User: A helical phenylalanine on the DUF7674 domain-containing protein from Nocardioides sits ringed by a nanobody's side chains.

The target is: MSDEYQAFIDAVLEAAPEVGDALRAQGEDTAPDLEIPVLWLGLVGRAVATCLPRMSPDVASRVFGTVEHHLAHGSESMSTAVATGFLESVAGAVSADRLAPDLLAGVLGPESRAYIDAWDQFTLGRSSLEGS

The starting nanobody is: QVQLQESGGGLVQAGDSLRLSCTTSGSTSNIAIAGWFRQAPGEEREFGASIGFLGLTRYADSVKGRFTISRDNAKNTVYLQMNSLKAEDTAVYYCAALTIPRGGRLDFRTYWGQGTQVTVSS

Computed backbone of the complex, before any changes:
């Protein structure tokens, strides 16, 4: 568990150092909280959503490629934390009008998109990202 | 697998409050989202409210400000507090949970309770 979380945040910060700045501005450490890992992934997701409108396409692709990798290939615990922590937070940002749906749709990998579509189907009965 | 059981429905007057409970059992650690849906006679089932694992909530516009969803993970229970009830809130209310499947396939599943009747008389 801890190695997976450390690998995740290391990859995100290497691609997008500004995510580290956003975490610190939220009053958070860039080190994973291994006792409450899903909460930590939620905070990272919030920080990424804050940065995303100003990320270059290449940086965004690397960040969300990392998300996709851990969702699709991580341990069951890691995959669950990415979904219910990270992806829940970015979906929340779209619902709160803090993040444009088209911007998120343009960077999601297929498994990440499938999770958010399942979330949207459960709540809205339709994709919040459709048409993007 | 997850089982869901609703309670708290009944007959109330317009303006009253009512609290629904949904107890979850089985593989409850895999529940990503829990929510309440409702179905009035002759209507399609509609979304009412949802709550994620982190406590993030979403509400349909028709109930926003009057209904509050909450979750007690220690008791495996999801609540719907319904205030300022109107005749149009009359429906069968269903608890539902979206789960993350185990074993390497991302085939998300929704489980439903049997429903509880809420009737609001004027």
């Amino acid at each position: 568990m801890s190695d997976e979380y450390q690998a995740f945040i290391d990859a995100v910060l290497e691609a997008a150092p500004e995510v580290g700045d956003a975490l610190r501005a939220q009053g958070e450490d860039t080190a994973p909280d291994l006792e409450i890992p899903v909460l930590w992934l939620g905070l990272v997701g919030r920080a990424v959503a804050t940065c995303l409108p100003r990320m270059s396409p290449d940086v965004a692709s690397r960040v969300f490629g990392t998300v996709e990798h851990h969702l699709a290939h991580g341990s069951e615990s890691m995959s669950t934390a990415v979904a219910t922590g990270f992806l829940e937070s970015v979906a929340g940002a779209v619902s709160a009008d803090r993040l444009a749906p088209d911007l998120l749709a343009g960077v999601l990998g297929p498994e990440s998109r499938a999770y958010i579509d399942a979330w949207d189907q459960f709540t809205l009965g339709r994709s919040s990202l459709e048409g993007s | 697998q997850v089982q869901l059981q609703e309670s708290g429905g009944g007959l109330v007057q317009a303006g009253d409050s009512l609290r629904l409970s949904c107890t979850t059992s089985g593989s409850t650690s895999n529940i990503a989202i829990a929510g309440w849906f409702r179905q009035a006679p002759g209507e399609e089932r509609e979304f009412g409210a949802s709550i994620g694992f982190l406590g993030l909530t979403r509400y349909a516009d028709s109930v926003k400000g009057r209904f509050t969803i909450s979750r007690d993970n220690a008791k495996n229970t999801v609540y719907l507090q319904m205030n300022s009830l109107k005749a149009e809130d009359t429906a069968v209310y269903y608890c539902a949970a979206l789960t993350i499947p185990r074993g390497g396939r991302l085939d998300f599943r929704t489980y439903w309770g049997q429903g509880t009747q809420v009737t609001v008389s004027s």

How should I read changes to this binder?

Reply: Every structure and outcome here is computed, with nothing measured in a lab. Each step mutates the running best; mutated residues are the binder's, and the residues they touch are the target's.

User: What about G52S with R102E? Gly52 in CDR2 grazes target Glu88 and Trp119, while Arg102 in CDR3 salt-bridges Glu76.

Reply: Predicted binding is reduced, and no reliable pose emerges. Repulsion from target Glu76 is plausible, though the serine may contribute.

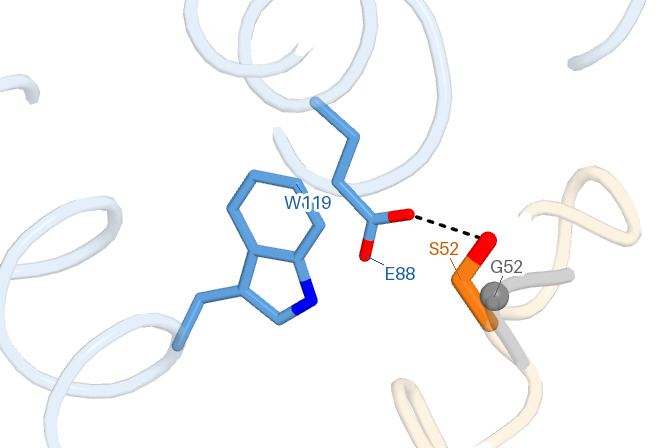
G52S beside target Glu88 and Trp119, with the old side chain gray, the new orange and target residues blue. Each close-up shows one of several predicted models, with close polar atoms joined by dashes; the text follows the consensus of the predictions, so the two can differ.

User: And R58E, L98W and L106Y? Arg58 salt-bridges target Asp120 and hydrogen-bonds to Ser95 and Thr123. Leu98 contacts Ala118 and Phe122; Leu106 contacts Leu71 and Glu111.

Reply: Predicted affinity falls sharply, leaving the placement uncertain. Charge reversal beside target Asp120 and crowding by larger rings could both matter.

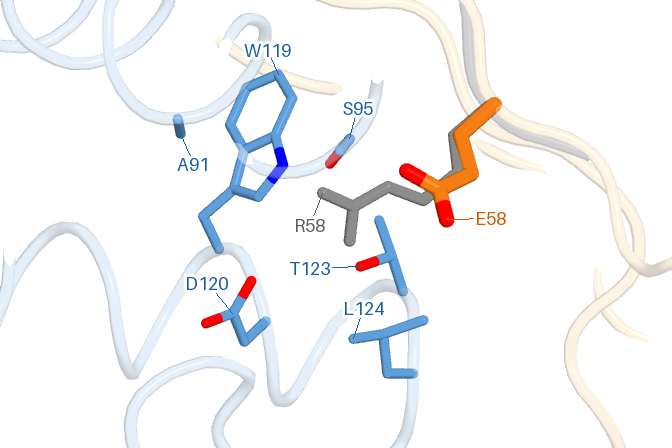
R58E, overlaid on the earlier pose, near target Ser95, Asp120 and Thr123.

User: What do F53S and L98I do? Phe53 rests against target Val38 and Thr84, Leu98 against Ala118 and Phe122.

Reply: This is a poorer predicted binder, without a dependable pose. Serine probably covers less surface, and isoleucine may fit differently.

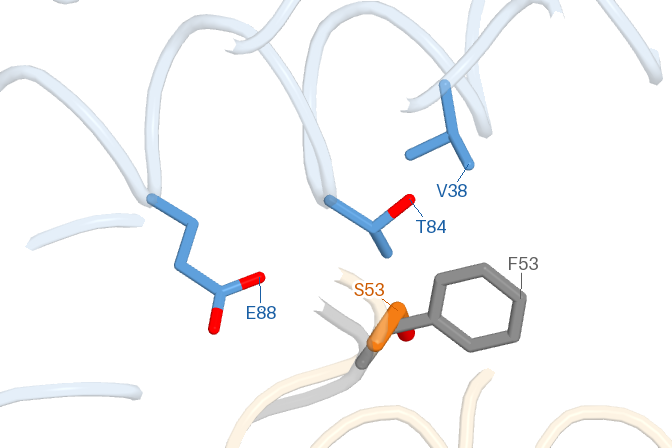
F53S with target Val38, Thr84 and Glu88.

User: How about I33E, G52M and L106N? Ile33 in CDR1 meets target Trp119 and Phe122, Gly52 lies near Glu88, and Leu106 meets Leu71 and Glu111.

Reply: The variant is predicted to bind worse and cannot be placed confidently. Burying a charge against aromatic rings is one possible cost.

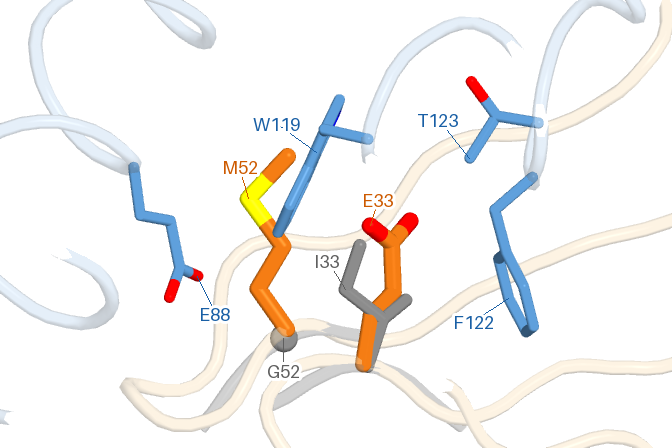
I33E and G52M, overlaid on the earlier pose, near target Glu88, Trp119 and Phe122.

User: What follows from L54R and F108G? Leu54 touches target Val38, Leu39 and Gly85; Phe108 covers Ala114, Tyr115 and Ala118.

Reply: Predicted binding is improved, making this the running best. Arg54 hydrogen-bonds to target Ser89 and the Gly85 backbone, while binder Leu56 gains Gly92 and Trp119. These gains may outweigh Gly108's lack of lasting contact.

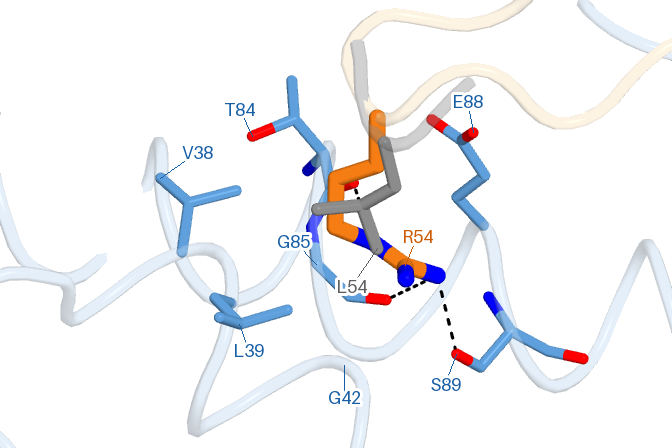
L54R among target Val38, Gly85, Glu88 and Ser89.

User: Then R54H and G104W? Arg54 makes those hydrogen bonds, and Gly104's backbone bonds to target Ser79.

Reply: Predicted affinity falls steeply. His54 still packs but loses the hydrogen bonds, and Trp104 trades its Ser79 bond for target Leu71 and Ala72. Either loss could be responsible.

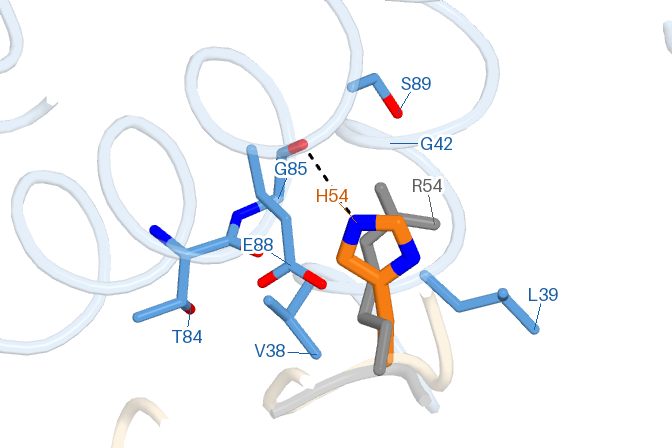
R54H among target Leu39, Gly42, Gly85 and Glu88.

User: What about R54L, P101L and R102H? Arg54 bonds to target Gly85 and Ser89, Pro101 has no stable partner, and Arg102 now only brushes Glu76.

Reply: This is a better predicted binder, and all three mutations carry forward. Leu54 lies against target Gly85 and Glu88, and binder Arg58 gains Leu124. Leu101 and His102 hardly engage, so the contacts leave the gain largely unexplained.

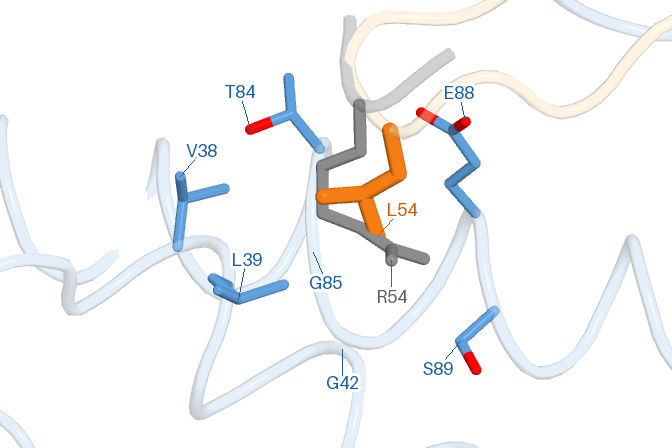
R54L beside target Gly85, Glu88 and Ser89.

User: And A34M, R105S and L106V? Ala34 grazes target Phe122, Arg105 salt-bridges Glu111, and Leu106 now sits on Tyr115 and Ala118.

Reply: Predicted binding is greatly reduced. Met34 and Val106 keep similar contacts, while Ser105 loses the salt bridge, a possible cause that this step doesn't isolate.

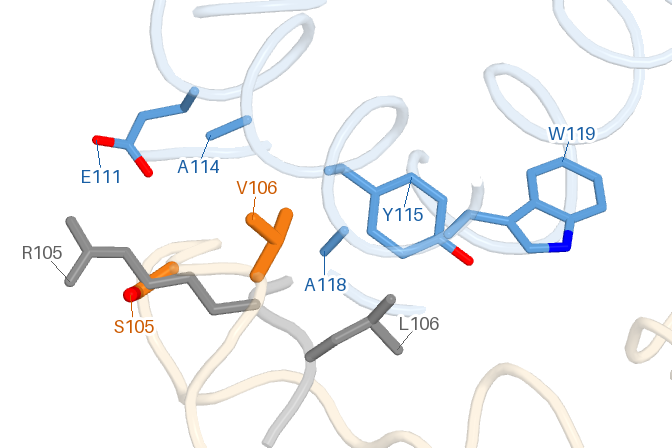
L106V and R105S near target Glu111, Tyr115 and Ala118.

User: How do A96K and G104F fare? Ala96 contacts target Phe122; Gly104 skims Leu71, Ser79, Ala83 and Tyr115.

Reply: The pair is predicted to bind much worse. Lys96 still meets target Phe122, and Phe104 adds no firm packing. Lysine's charge may suit that nonpolar spot poorly, or the loop may miss glycine's flexibility.

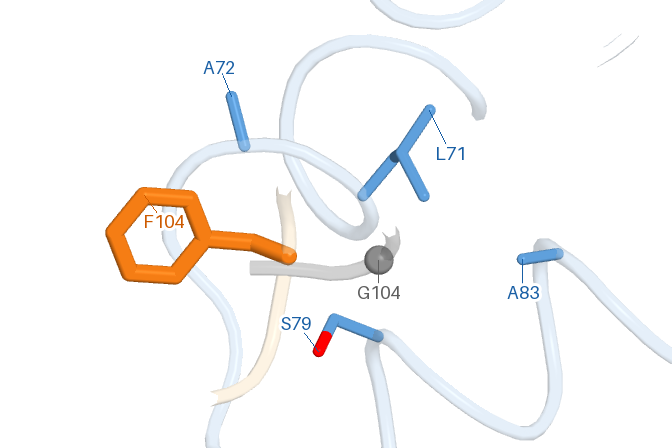
G104F near target Leu71, Ser79 and Ala83.

User: What of G103R, G104L and R105S? Both glycines lightly touch target Leu71 and Ser79, and Arg105 pairs with Glu111.

Reply: Predicted affinity falls a long way. Arg103 only grazes target Gly74 and Ser75, while Leu104 and Ser105 disengage. The loop seems to surrender its salt bridge for little return.

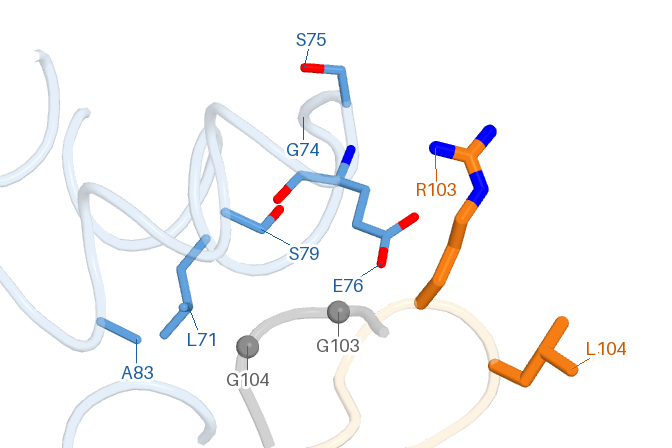
G103R and G104L near target Leu71, Gly74, Ser75 and Ser79.

User: And L56F with L106T? Leu56 contacts target Glu88, Gly92 and Trp119; Leu106 contacts Tyr115 and Ala118.

Reply: That gives a far poorer predicted binder. Phe56 reaches target Ser95 but leaves Trp119, binder positions 55 and 56 lose their backbone bonds to Glu88, and Thr106 loosens. The ring may displace CDR2.

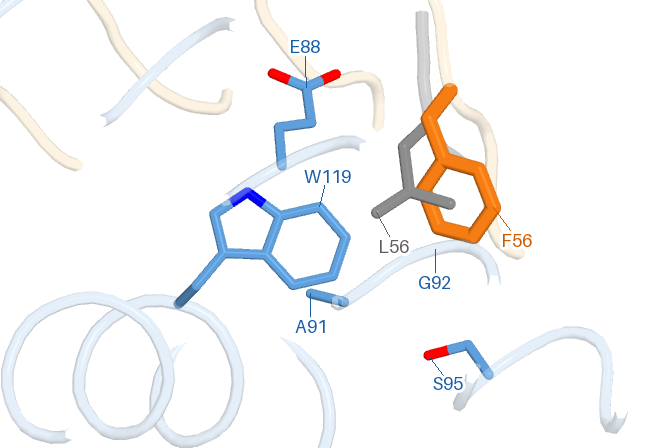
L56F among target Glu88, Gly92, Ser95 and Trp119.

User: What about G103V, G104Y and R105K, replacing the glycines near target Ser79 and the arginine paired with Glu111?

Reply: Predicted binding is reduced. Val103 and Tyr104 find no steady partners, and Lys105 loses the salt bridge despite its charge, suggesting altered loop geometry.

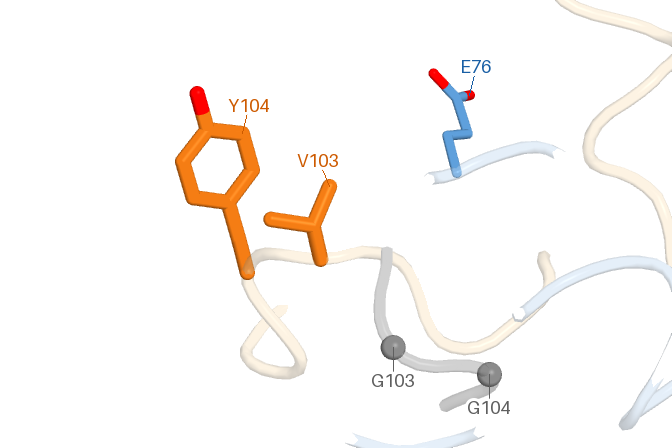
G104Y and G103V near target Glu76, with the old binder overlaid on the new pose.

User: And G52H with F53P? Gly52 skims target Glu88 and Trp119; Phe53 covers Val38 and Thr84 and bonds through its backbone to Glu88.

Reply: Predicted affinity falls sharply. The pose shifts, and although His52 hydrogen-bonds to target Glu88, Pro53 loses contact. Proline lacks both the aromatic ring and a backbone NH, which probably matters here.

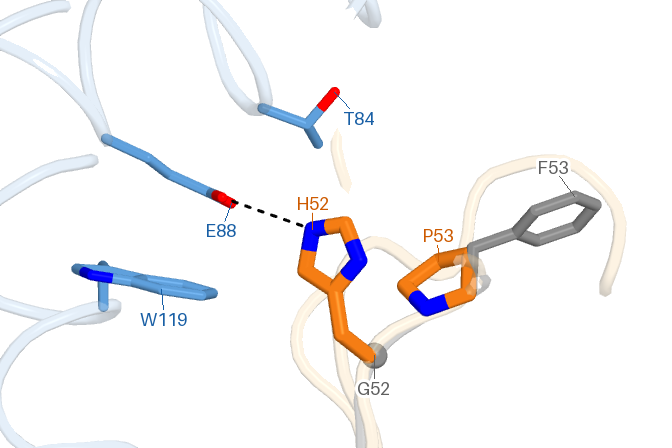
F53P and G52H near target Thr84, Glu88 and Trp119, with the old binder overlaid on the new pose.

User: How about A32E, L54N and G55K? Ala32 brushes target Thr84, Tyr115 and Trp119, while Leu54 and Gly55 make backbone bonds to Glu88.

Reply: This is predicted to bind far worse, with no trustworthy pose. A buried charge at 32 or a distorted CDR2 turn might explain it.

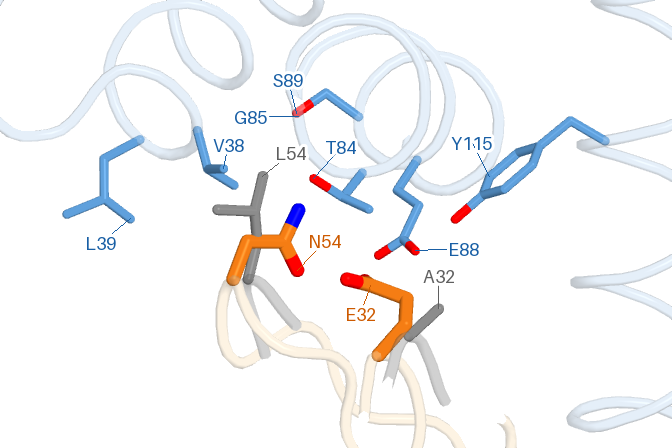
L54N and A32E near target Thr84, Glu88 and Tyr115.

User: What do L54I, G104H and G108F do? Leu54 meets target Gly85 and Glu88, Gly104 skims the surface around Ser79, and Gly108 has no regular partner.

Reply: Predicted affinity rises, and this becomes the running best. Ile54 adds target Val38, Leu39 and Ser89, and Phe108 again covers Ala114, Tyr115 and Ala118. His104 makes no stable contact. The added packing plausibly outweighs losing binder Arg105's salt bridge.

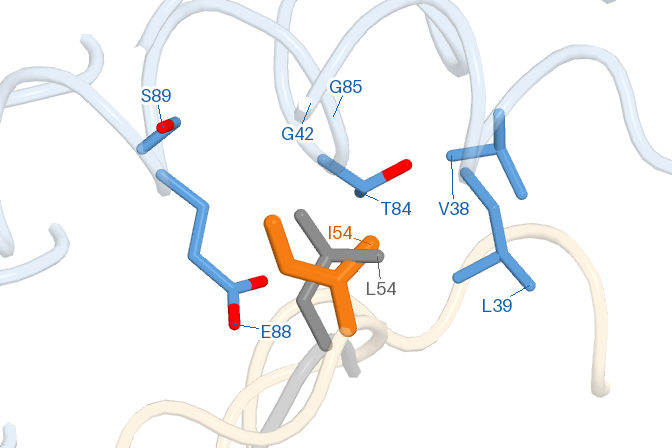
L54I among target Val38, Leu39, Gly85, Glu88 and Ser89.

User: And S50Y, F53H and L98Y? Ser50 touches target Phe122, Phe53 touches Val38 and Thr84, and Leu98 touches Ala118 and Phe122.

Reply: Predicted binding is heavily reduced. Tyr50 and His53 form new hydrogen bonds, but the pose moves and binder Ile33 loses target Trp119 and Phe122. The tyrosines may overcrowd that patch.

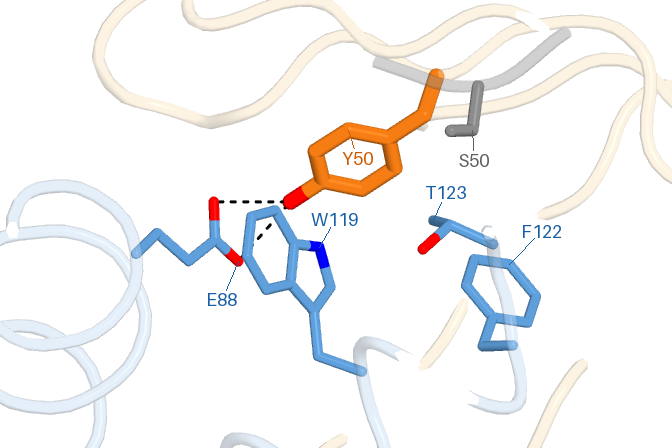
S50Y beside target Glu88, Trp119, Phe122 and Thr123.

User: What about A34M, I54L and R105S? Ala34 grazes target Phe122, Ile54 sits among Val38, Leu39 and Ser89, and Arg105 now just brushes Glu111.

Reply: Predicted binding is essentially unchanged, so the running best stays. Leu54 keeps most of isoleucine's contacts, and Met34 and Ser105 remain peripheral. R105S may be tolerated here because there is no salt bridge to lose.

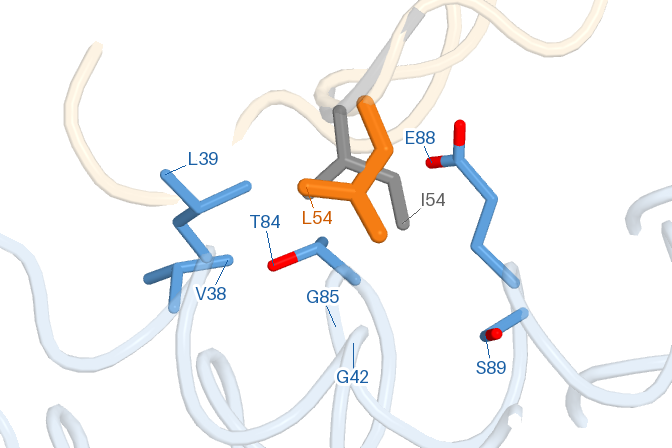
I54L among target Val38, Leu39, Gly85 and Glu88.

User: And S50L, I54Q and L56N? Ser50 meets target Phe122, Ile54 reaches Val38 and Leu39, and Leu56 contacts Glu88, Ala91, Gly92 and Trp119.

Reply: The result is a much poorer predicted binder. In a shifted pose, Leu50 adds target Trp119, while Gln54 and Asn56 make hydrogen bonds but abandon Val38, Leu39, Ala91 and Gly92. Those bonds apparently cannot replace the packing.

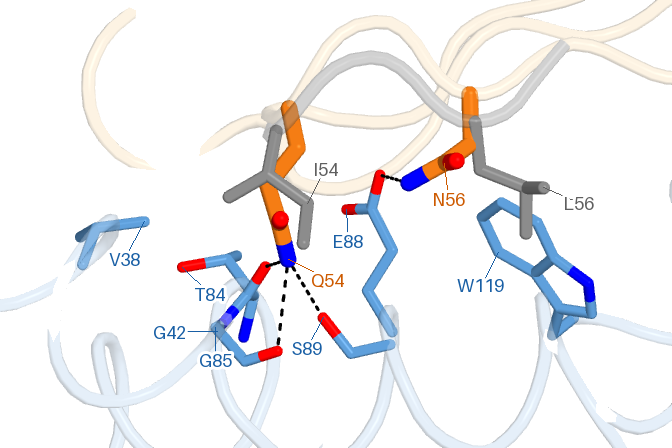
I54Q and L56N near target Thr84, Gly85, Glu88, Ser89 and Trp119.

User: Which design is best overall?

Reply: The one differing from the start by L54I, P101L, R102H and G104H is predicted to bind far better than the start, with a confidently modelled interface.

Its sequence is: QVQLQESGGGLVQAGDSLRLSCTTSGSTSNIAIAGWFRQAPGEEREFGASIGFIGLTRYADSVKGRFTISRDNAKNTVYLQMNSLKAEDTAVYYCAALTILHGHRLDFRTYWGQGTQVTVSS

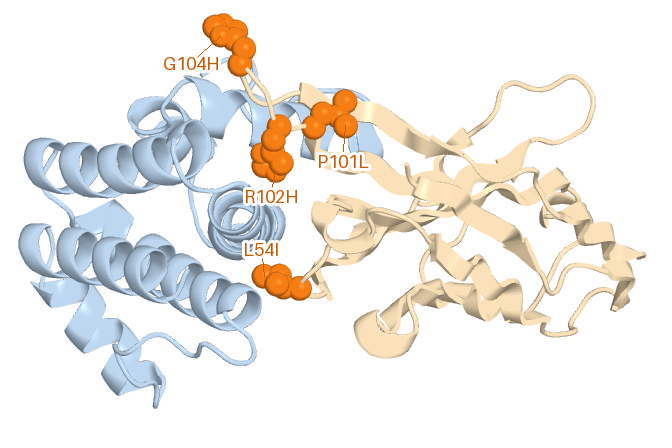
The whole complex, target pale blue and binder pale orange, with side chains that differ from the start as orange spheres.

User: What does this target want from a binder?

Reply: The predictions favor nonpolar cover for its aromatic residues: binder Ile33, Phe37, Ala96 and Leu98 around target Phe122, and binder Ala32, Ile100 and Phe108 on target Tyr115.

They also favor backbone bonds from binder positions 53 to 56 to target Glu88, with phenylalanine at 53, leucine at 56, and isoleucine or leucine at 54, though arginine is accommodated there too. Binder Arg58 supplies a positive charge for target Asp120, and binder His102 hydrogen-bonds to target Thr80.

The predictions disfavor charges or large rings crowding target Phe122, an acid at binder position 58, and disruption of the CDR2 turn. Bulk at binder positions 103 and 104 usually accompanies poorer predicted binding, with His104 the exception. Because the mutations come in groups, each single-position preference remains an inference.